User: How can a nanobody grip a site where aromatic and aliphatic side chains lie among polar and charged ones? It has to cover the greasy surface without leaving polar groups cut off from water and unpaired. The target is the bacterial ribosomal silencing factor RsfS.

Target: MKEAKVRTGSAEADNAAISMECARSLDEKKAEGIVLLDLRRVNSYFDYFLIATGNSRVHCRSLARELQRVMIGKGVRSHNRPDYDSGWIVIDFGGLIVHIFTSETRDYYQLEKLWGDGDRLSY

Starting nanobody: QVQLQESGGGLVQAGGSLRLSCAASGTIFSISVMGWYRQAPGKERELVAGIMPGGVTYYADSVKGRFTISRDNAKNTVYLQMNSLKPEDTAVYYCAVAPLLRGLLRGDFDYWGQGTQVTVSS

Folding the sequences together gives this model.
């Protein structure tokens, strides 16, 4: 029987490290309210959420494009076509889903409060 | 204020297909999370599929590969295409919308439709 490789153990470590790097990149680009959540213990659909706030739609678009550039450098392509002019930009990188909000949209959704059972990661 | 109107349910033989539709009003549809849930007799309501802005979808393991969720922002409508139906898919199917993303994982959506019955005969 062929060894199933697990990439699960290795992929998990890679996804966590990559997610932390994305969080640091958003911080360097002055995103606010950055929260990185490990959701694997509390659901079977999502691994990591990275949540951040931009100060304008233009800033949110810039943050989203920065993460695309970072992830392209790591060989990771997004699985969706984000609406970069939205007040809630969602980017699906597979093991990481990024949520970039304007302030008013974020207050409405209160995302990280709702996933408070998830494990908050330092970055 | 959100109003949801489901349609497309019915009786179908195993192996068949149905397409459910849910028309939404009273919200900014393109920035809402929409989902389909189902409840079989004697069972708890369970997530079937959800869709976020930007077209990010997710599915319960029991329906992956057979069901497809999609949305049409111009028509404020979310769809559930159900292929290769099985008797185990028999349930009332509910459309839900959550301005709050947390509802996706807990079935705690702010607004629900009245449900549409899907019955799959063997």
């Amino acid at each position: 029987m062929k060894e199933a490789k697990v990439r699960t153990g290795s992929a998990e470590a890679d996804n966590a490290a990559i997610s932390m790097e994305c969080a640091r990149s958003l911080d360097e680009k002055k995103a606010e309210g950055i929260v990185l959540l490990d959701l694997r213990r509390v659901n079977s659909y999502f691994d990591y959420f990275l949540i951040a706030t931009g100060n304008s739609r233009v800033h949110c678009r810039s943050l989203a494009r920065e993460l695309q550039r970072v992830m392209i450098g790591k060989g990771v392509r997004s699985h969706n076509r984000p609406d970069y002019d939205s007040g809630w930009i969602v980017i699906d990188f597979g093991g990481l889903i990024v949520h970039i909000f304007t302030s008013e949209t974020r207050d409405y959704y209160q995302l990280e409060k709702l996933w408070g059972d998830g494990d908050r990661l330092s970055y | 204020q959100v109003q949801l109107q489901e349609s497309g349910g019915g009786l179908v033989q195993a192996g068949g297909s149905l397409r459910l539709s849910c028309a939404a009003s009273g919200t900014i549809f393109s920035i809402s999370v929409m989902g389909w849930y189902r409840q079989a007799p004697g069972k708890e309501r369970e997530l079937v599929a959800g869709i976020m802005p930007g077209g990010v979808t997710y599915y319960a393991d029991s329906v992956k590969g057979r069901f497809t969720i999609s949305r049409d922002n111009a028509k404020n409508t979310v769809y559930l295409q159900m292929n290769s139906l099985k008797p185990e898919d028999t349930a009332v199917y509910y459309c839900a919308v959550a301005p709050l993303l947390r509802g996706l994982l807990r079935g705690d959506f702010d607004y629900w439709g009245q449900g549409t019955q899907v019955t799959v005969s063997s």

Advisor: Every structure and binding outcome here is computed, not measured. Each variant is compared with the incumbent, the best design so far. Swaps are always in the binder, and numbering runs sequentially along each chain, without an antibody scheme.

User: Binder R102, in CDR3, rests against target L114. What is the net effect of R102Q?

Advisor: Essentially none is predicted, so the incumbent stays. Glutamine still meets L114, which suggests that this contact does not need a positive charge.

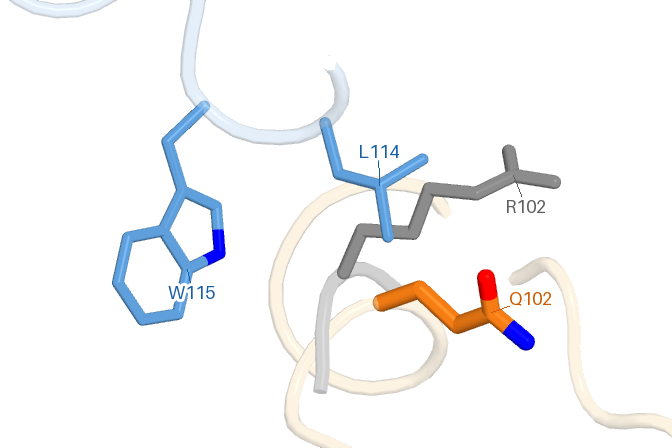
R102Q is shown near target L114 and W115, with the old side chain gray, the new one orange and target residues blue. Here and below, any dashes link polar atoms that lie close in one sampled model; some don't hold up in repeat predictions, and the text doesn't count them.

User: P53 in CDR2 touches target W88, and L100 in CDR3 touches target Y109. Would P53A+L100F be expected to raise or lower binding?

Advisor: The prediction is that it would lower it. No reliable bound arrangement emerges. Losing proline's rigid ring beside W88 could be costly, but this pair alone cannot assign the blame.

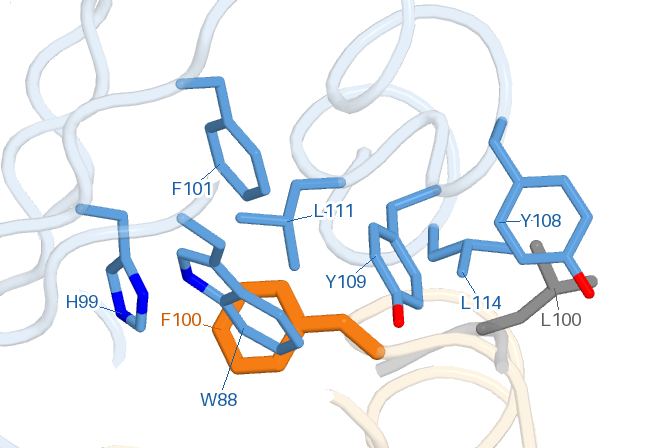
L100F is laid onto the earlier pose, near target W88, Y108 and Y109.

User: L105 in CDR3 lies against target N43, Y45, F46 and W115. Could L105E give a tighter modelled hold?

Advisor: No, the predicted hold is looser, and the binder's placement is uncertain. A charged carboxylate is probably a poor substitute for leucine among these largely aromatic neighbours.

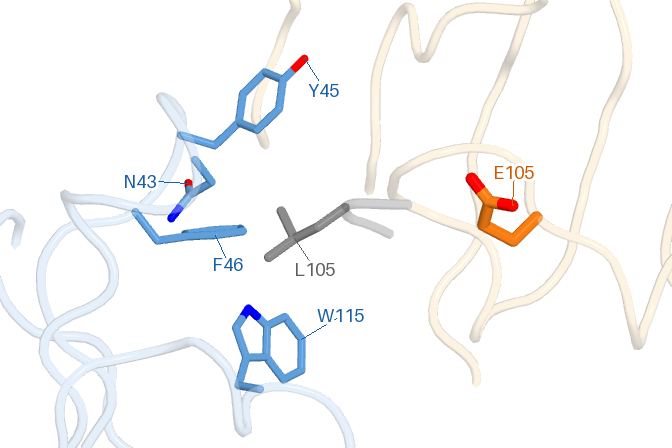
L105E is overlaid on the earlier pose beside target N43, Y45, F46 and W115.

User: R106 in CDR3 hydrogen-bonds to the backbone of target L114 and forms a salt bridge with target D117. Does R106K improve predicted recognition?

Advisor: No, modelled recognition is about the same, and the swap is not kept. Lysine retains the salt bridge without the hydrogen bond, so that bond seems to add little.

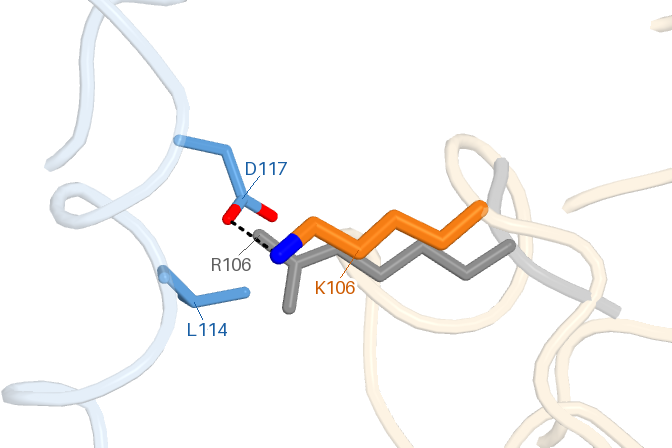
R106K appears with target L114 and D117.

User: L101 in CDR3 nestles among target F49, W88, L111 and W115. What does L101F do to computed binding overall?

Advisor: It brings a large predicted loss, with no dependable pose. Phenylalanine is also hydrophobic, so the likely trouble is fitting a larger, flat ring into a space that suits leucine.

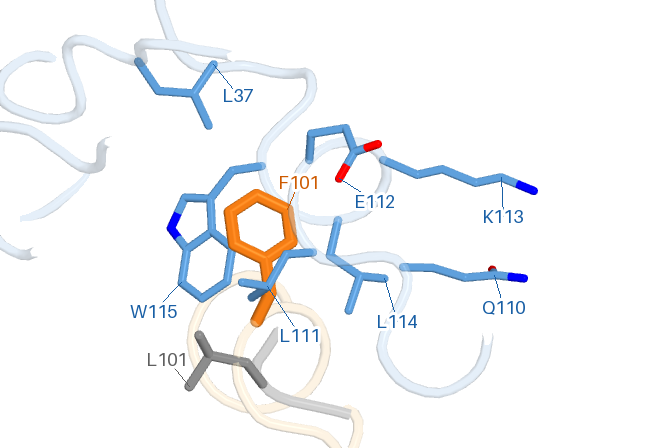
L101F is laid onto the earlier pose near target L111, L114 and W115.

User: M52 in CDR2 contacts target F46. Is M52K predicted to raise or lower binding?

Advisor: It is expected to lower it sharply. The complex cannot be placed with confidence, but lysine would presumably bring a charge onto a nonpolar patch, shedding water with little in return.

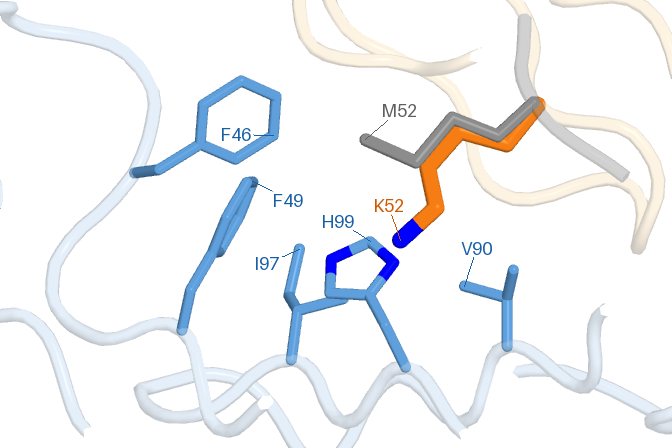
M52K is overlaid on the earlier pose near target F46, V90 and I97.

User: The backbone of I31 in CDR1 hydrogen-bonds to target Y109, while binder L105 meets target N43, Y45, F46 and W115. Could I31Y+L105H tighten the predicted hold?

Advisor: No, the computed hold loosens, and the new contacts are uncertain. Histidine may match leucine's shape and greasiness poorly, though the bulky tyrosine could also be responsible.

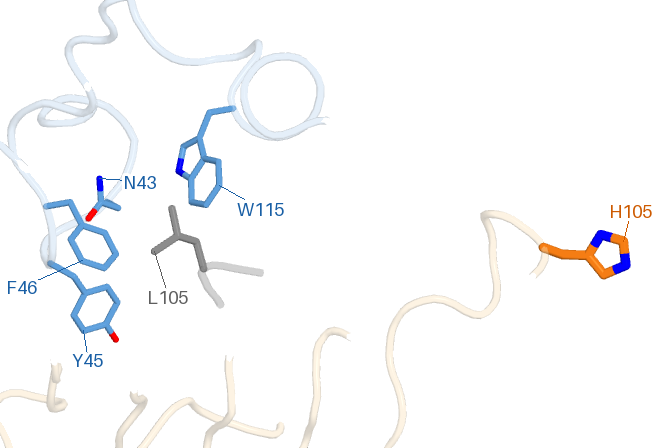
L105H is set on the earlier pose with target N43, Y45, F46 and W115.

User: G55 in CDR2 has no lasting target contact, and binder L100 touches target Y109. Does G55S+L100F improve modelled recognition?

Advisor: Yes, predicted recognition improves, and this becomes the incumbent. S55 has no steady partner either, while F100 reaches both target Y108 and Y109; binder L101 loses target L111. An aromatic ring against two tyrosines plausibly explains the gain, although serine could influence its own loop. This also casts suspicion on P53A in the earlier pair.

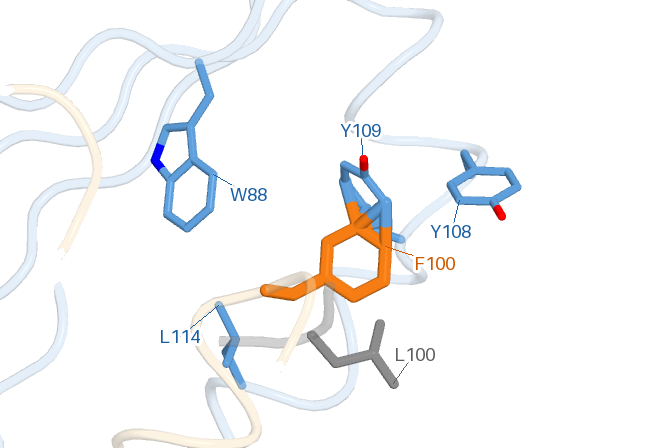
L100F appears among target W88, Y108, Y109 and L114.

User: Binder R106 now leans on target D117 and forms a salt bridge with it. What is the net effect of R106P?

Advisor: A predicted gain, and the swap is carried forward. Proline makes no persistent contact, but the pose shifts. Binder S32 gains target W88, while binder L101 regains target L111 and forms a backbone hydrogen bond to target W115. Binder V33 leaves W88, and binder P53 and V56 leave target V90. Proline may restrain CDR3 in a shape worth more than the salt bridge.

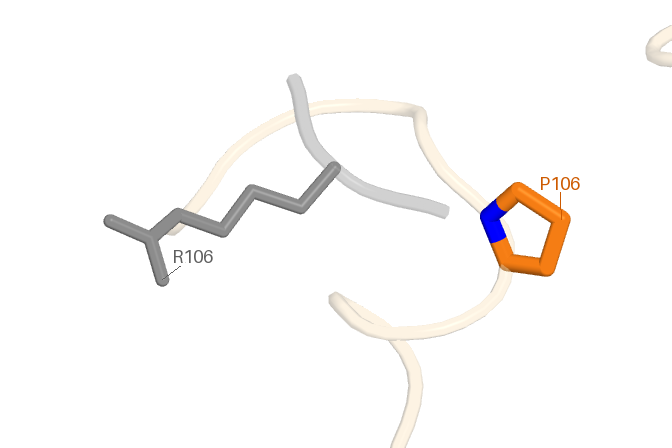
R106P is shown with the old binder laid onto the new pose.

User: Y58 in CDR2 lies against target F46. Would Y58E be expected to strengthen or weaken binding?

Advisor: Weaken it greatly, by prediction, leaving no trustworthy pose. The swap replaces an aromatic ring with a charge, which probably makes a poor partner for the nonpolar F46.

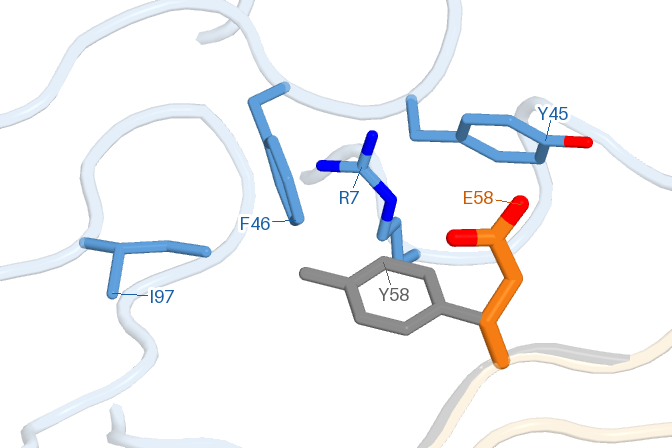
Y58E is laid onto the earlier pose near target Y45, F46 and I97.

User: Binder L105 now only grazes target Y45. Could L105I give a firmer predicted hold?

Advisor: No, the modelled hold is far looser. I105 has no steady contact, and the binder moves: its P53 and V56 regain target V90, its L104 meets target W115, and its S32 loses target W88. These contacts do not explain so large a loss. Isoleucine's branching next to the backbone might disturb the loop.

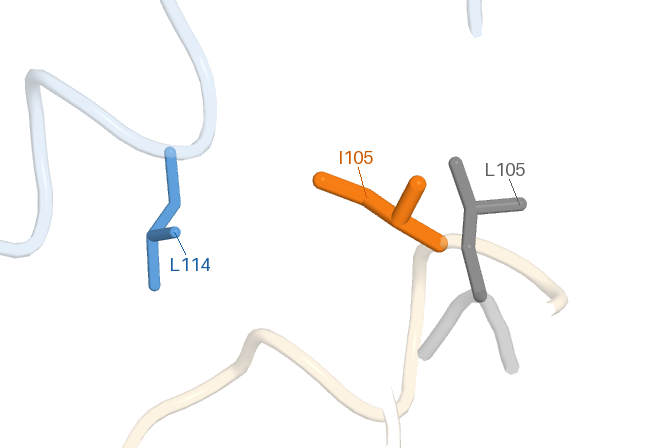
L105I is shown near target L114, with the old binder laid onto the new pose.

User: Binder R102 still rests on target L114. Does R102M improve computed recognition?

Advisor: No, predicted recognition is much worse. M102 loses that contact and the pose changes. Binder F100 trades target Y108 for W88 and L111, which binder S32 and L101 respectively lose, while binder I31 gains a backbone hydrogen bond to target Y109. Since glutamine is tolerated in the starting design, a polar tip may matter here more than charge.

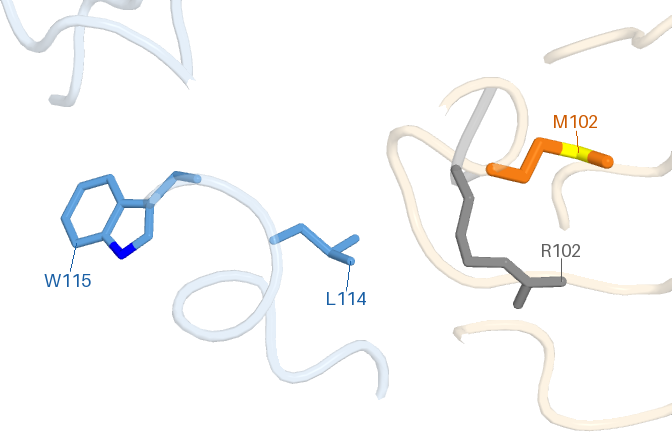
R102M appears beside target L114 and W115.

User: Binder M52 sits against target F46. What is the net result of M52I?

Advisor: A gain in computed binding, making this the incumbent. I52 only brushes target F46 and I97, but binder L101 picks up target F46 and F49. The benefit may be indirect, with a compact nonpolar side chain letting CDR3 settle against the aromatic patch.

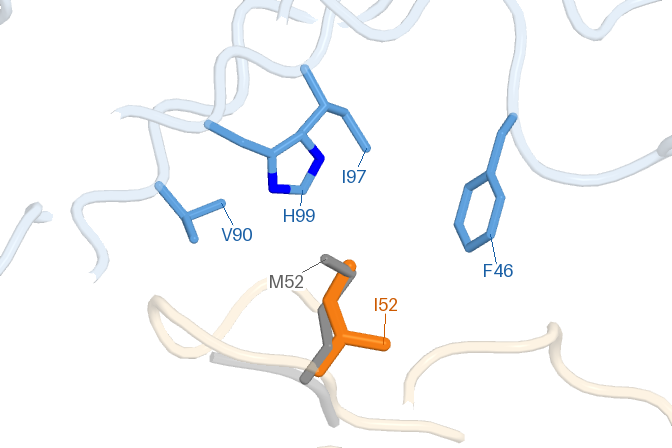
M52I is shown with target F46, V90, I97 and H99.

User: S32 in CDR1 touches target W88, and binder Y58 now touches target Y45 and F46. Would S32G+Y58W be expected to raise or lower binding?

Advisor: A steep drop is predicted, with no convincing bound arrangement. Glycine could slacken CDR1, or tryptophan could be too bulky for tyrosine's place; the two effects cannot be separated.

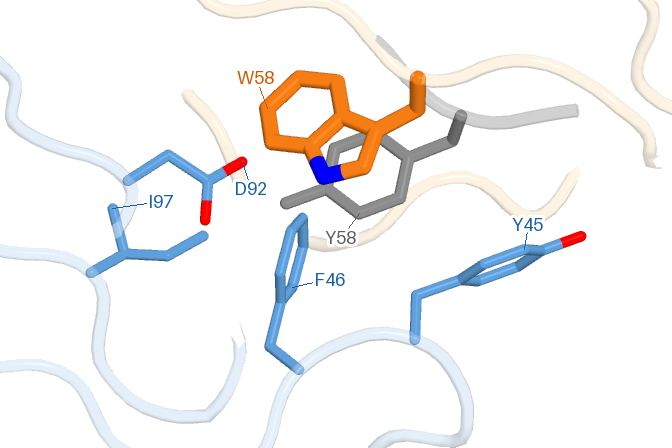
Y58W appears with target Y45, F46, D92 and I97.

User: S30 in CDR1 touches and hydrogen-bonds to target Y108, while binder F100 spans target Y108 and Y109. Could S30R+F100L tighten the modelled hold?

Advisor: No, a looser hold is predicted. R30 touches Y108 without the hydrogen bond, and L100 keeps only Y109. Binder S32 gains target Y109, and binder L101 loses target F49. Each swap removes an interaction with Y108, so either or both may contribute.

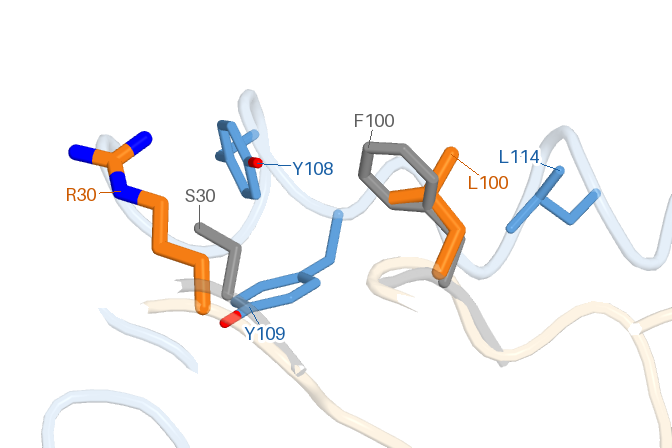
S30R+F100L is shown near target Y108, Y109 and L114.

User: Binder P53 sits against target W88. Is P53Y predicted to give better recognition?

Advisor: No, modelled recognition worsens greatly, and no pose is reliable. Together with the pair containing P53A, this suggests that proline's compact ring and backbone constraint suit the position.

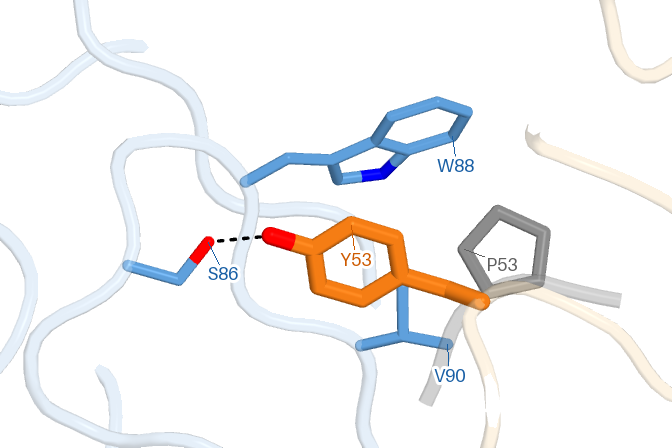
P53Y appears beside target S86, W88 and V90.

User: Binder S30 contacts and hydrogen-bonds to target Y108, and the backbone of G54 in CDR2 hydrogen-bonds to target N80. What is the net effect of S30P+G54L?

Advisor: A large predicted loss, with the binder's position unresolved. Proline removes serine's hydroxyl, while leucine may crowd or distort the turn facing N80. Either could account for it.

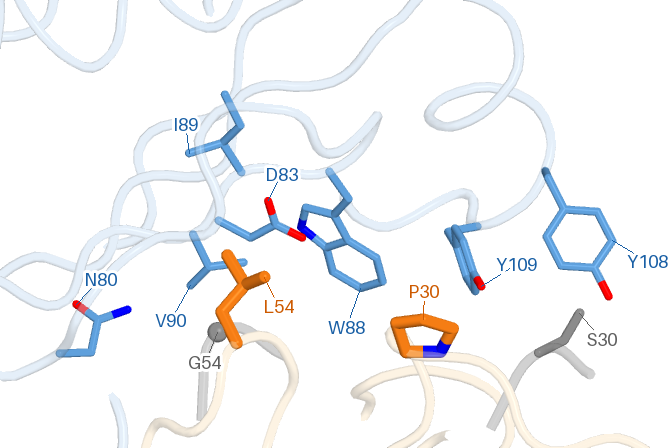
S30P+G54L is laid onto the earlier pose near target N80, W88 and Y108.

User: Binder F100 lies against target Y108 and Y109. Is F100I expected to raise or lower binding?

Advisor: Lower it substantially, according to the prediction, and no new contacts can be trusted. Isoleucine probably lacks the reach and flat face to cover both tyrosines, consistent with leucine meeting only Y109.

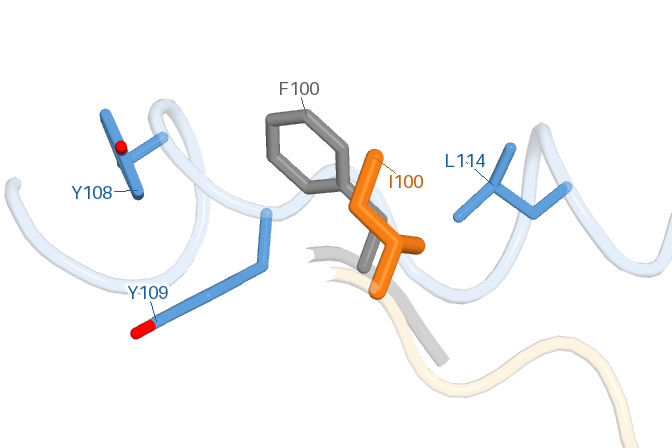
F100I is shown with target Y108, Y109 and L114.

User: Which design comes out best overall?

Advisor: The one carrying M52I+G55S+L100F+R106P. It is predicted to bind far better than the starting nanobody, and its interface is modelled with confidence.

Final design: QVQLQESGGGLVQAGGSLRLSCAASGTIFSISVMGWYRQAPGKERELVAGIIPGSVTYYADSVKGRFTISRDNAKNTVYLQMNSLKPEDTAVYYCAVAPFLRGLLPGDFDYWGQGTQVTVSS

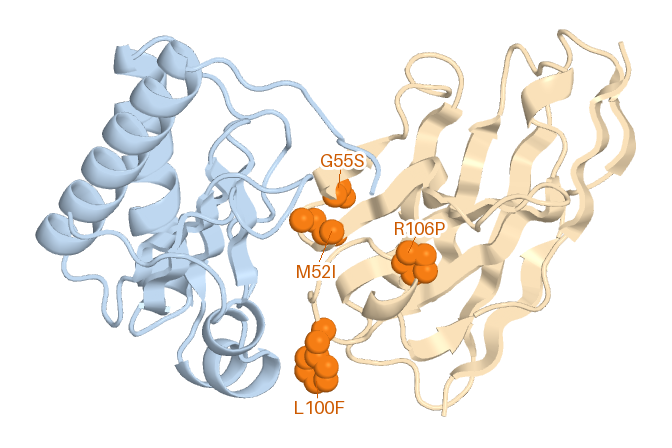
The whole final complex shows the target in pale blue and the binder in pale orange, with side chains that differ from the start as orange spheres.

User: What does this target want from a binder?

Advisor: The predictions favor closely fitted nonpolar side chains against its aromatic surface. In CDR3, that means phenylalanine at 100 for target Y108 and Y109, and leucine at 101 for target F46, F49 and L111, with a backbone hydrogen bond to W115. In CDR2, they favor proline at 53 against target W88, tyrosine at 58 against target Y45 and F46, and a compact hydrophobe such as isoleucine at 52.

Around that core, binder S30 and the G54 backbone hydrogen-bond to target Y108 and N80 respectively, though neither position is changed alone. Binder S32 adds contact with target W88, binder V56 with target N80 and D92, and binder L47 and L104 with target Y45. Loop shape also seems to count: the predictions favor proline at 106 and leucine at 105 despite little direct contact, along with a long, polar-tipped residue at 102.

They disfavor lysine at 52 and glutamate at 58 or 105, all charges near aromatic surface, as well as large rings at 53 or 101. Even swapping one hydrophobe for another can carry a large predicted cost, so shape needs as much care as greasiness.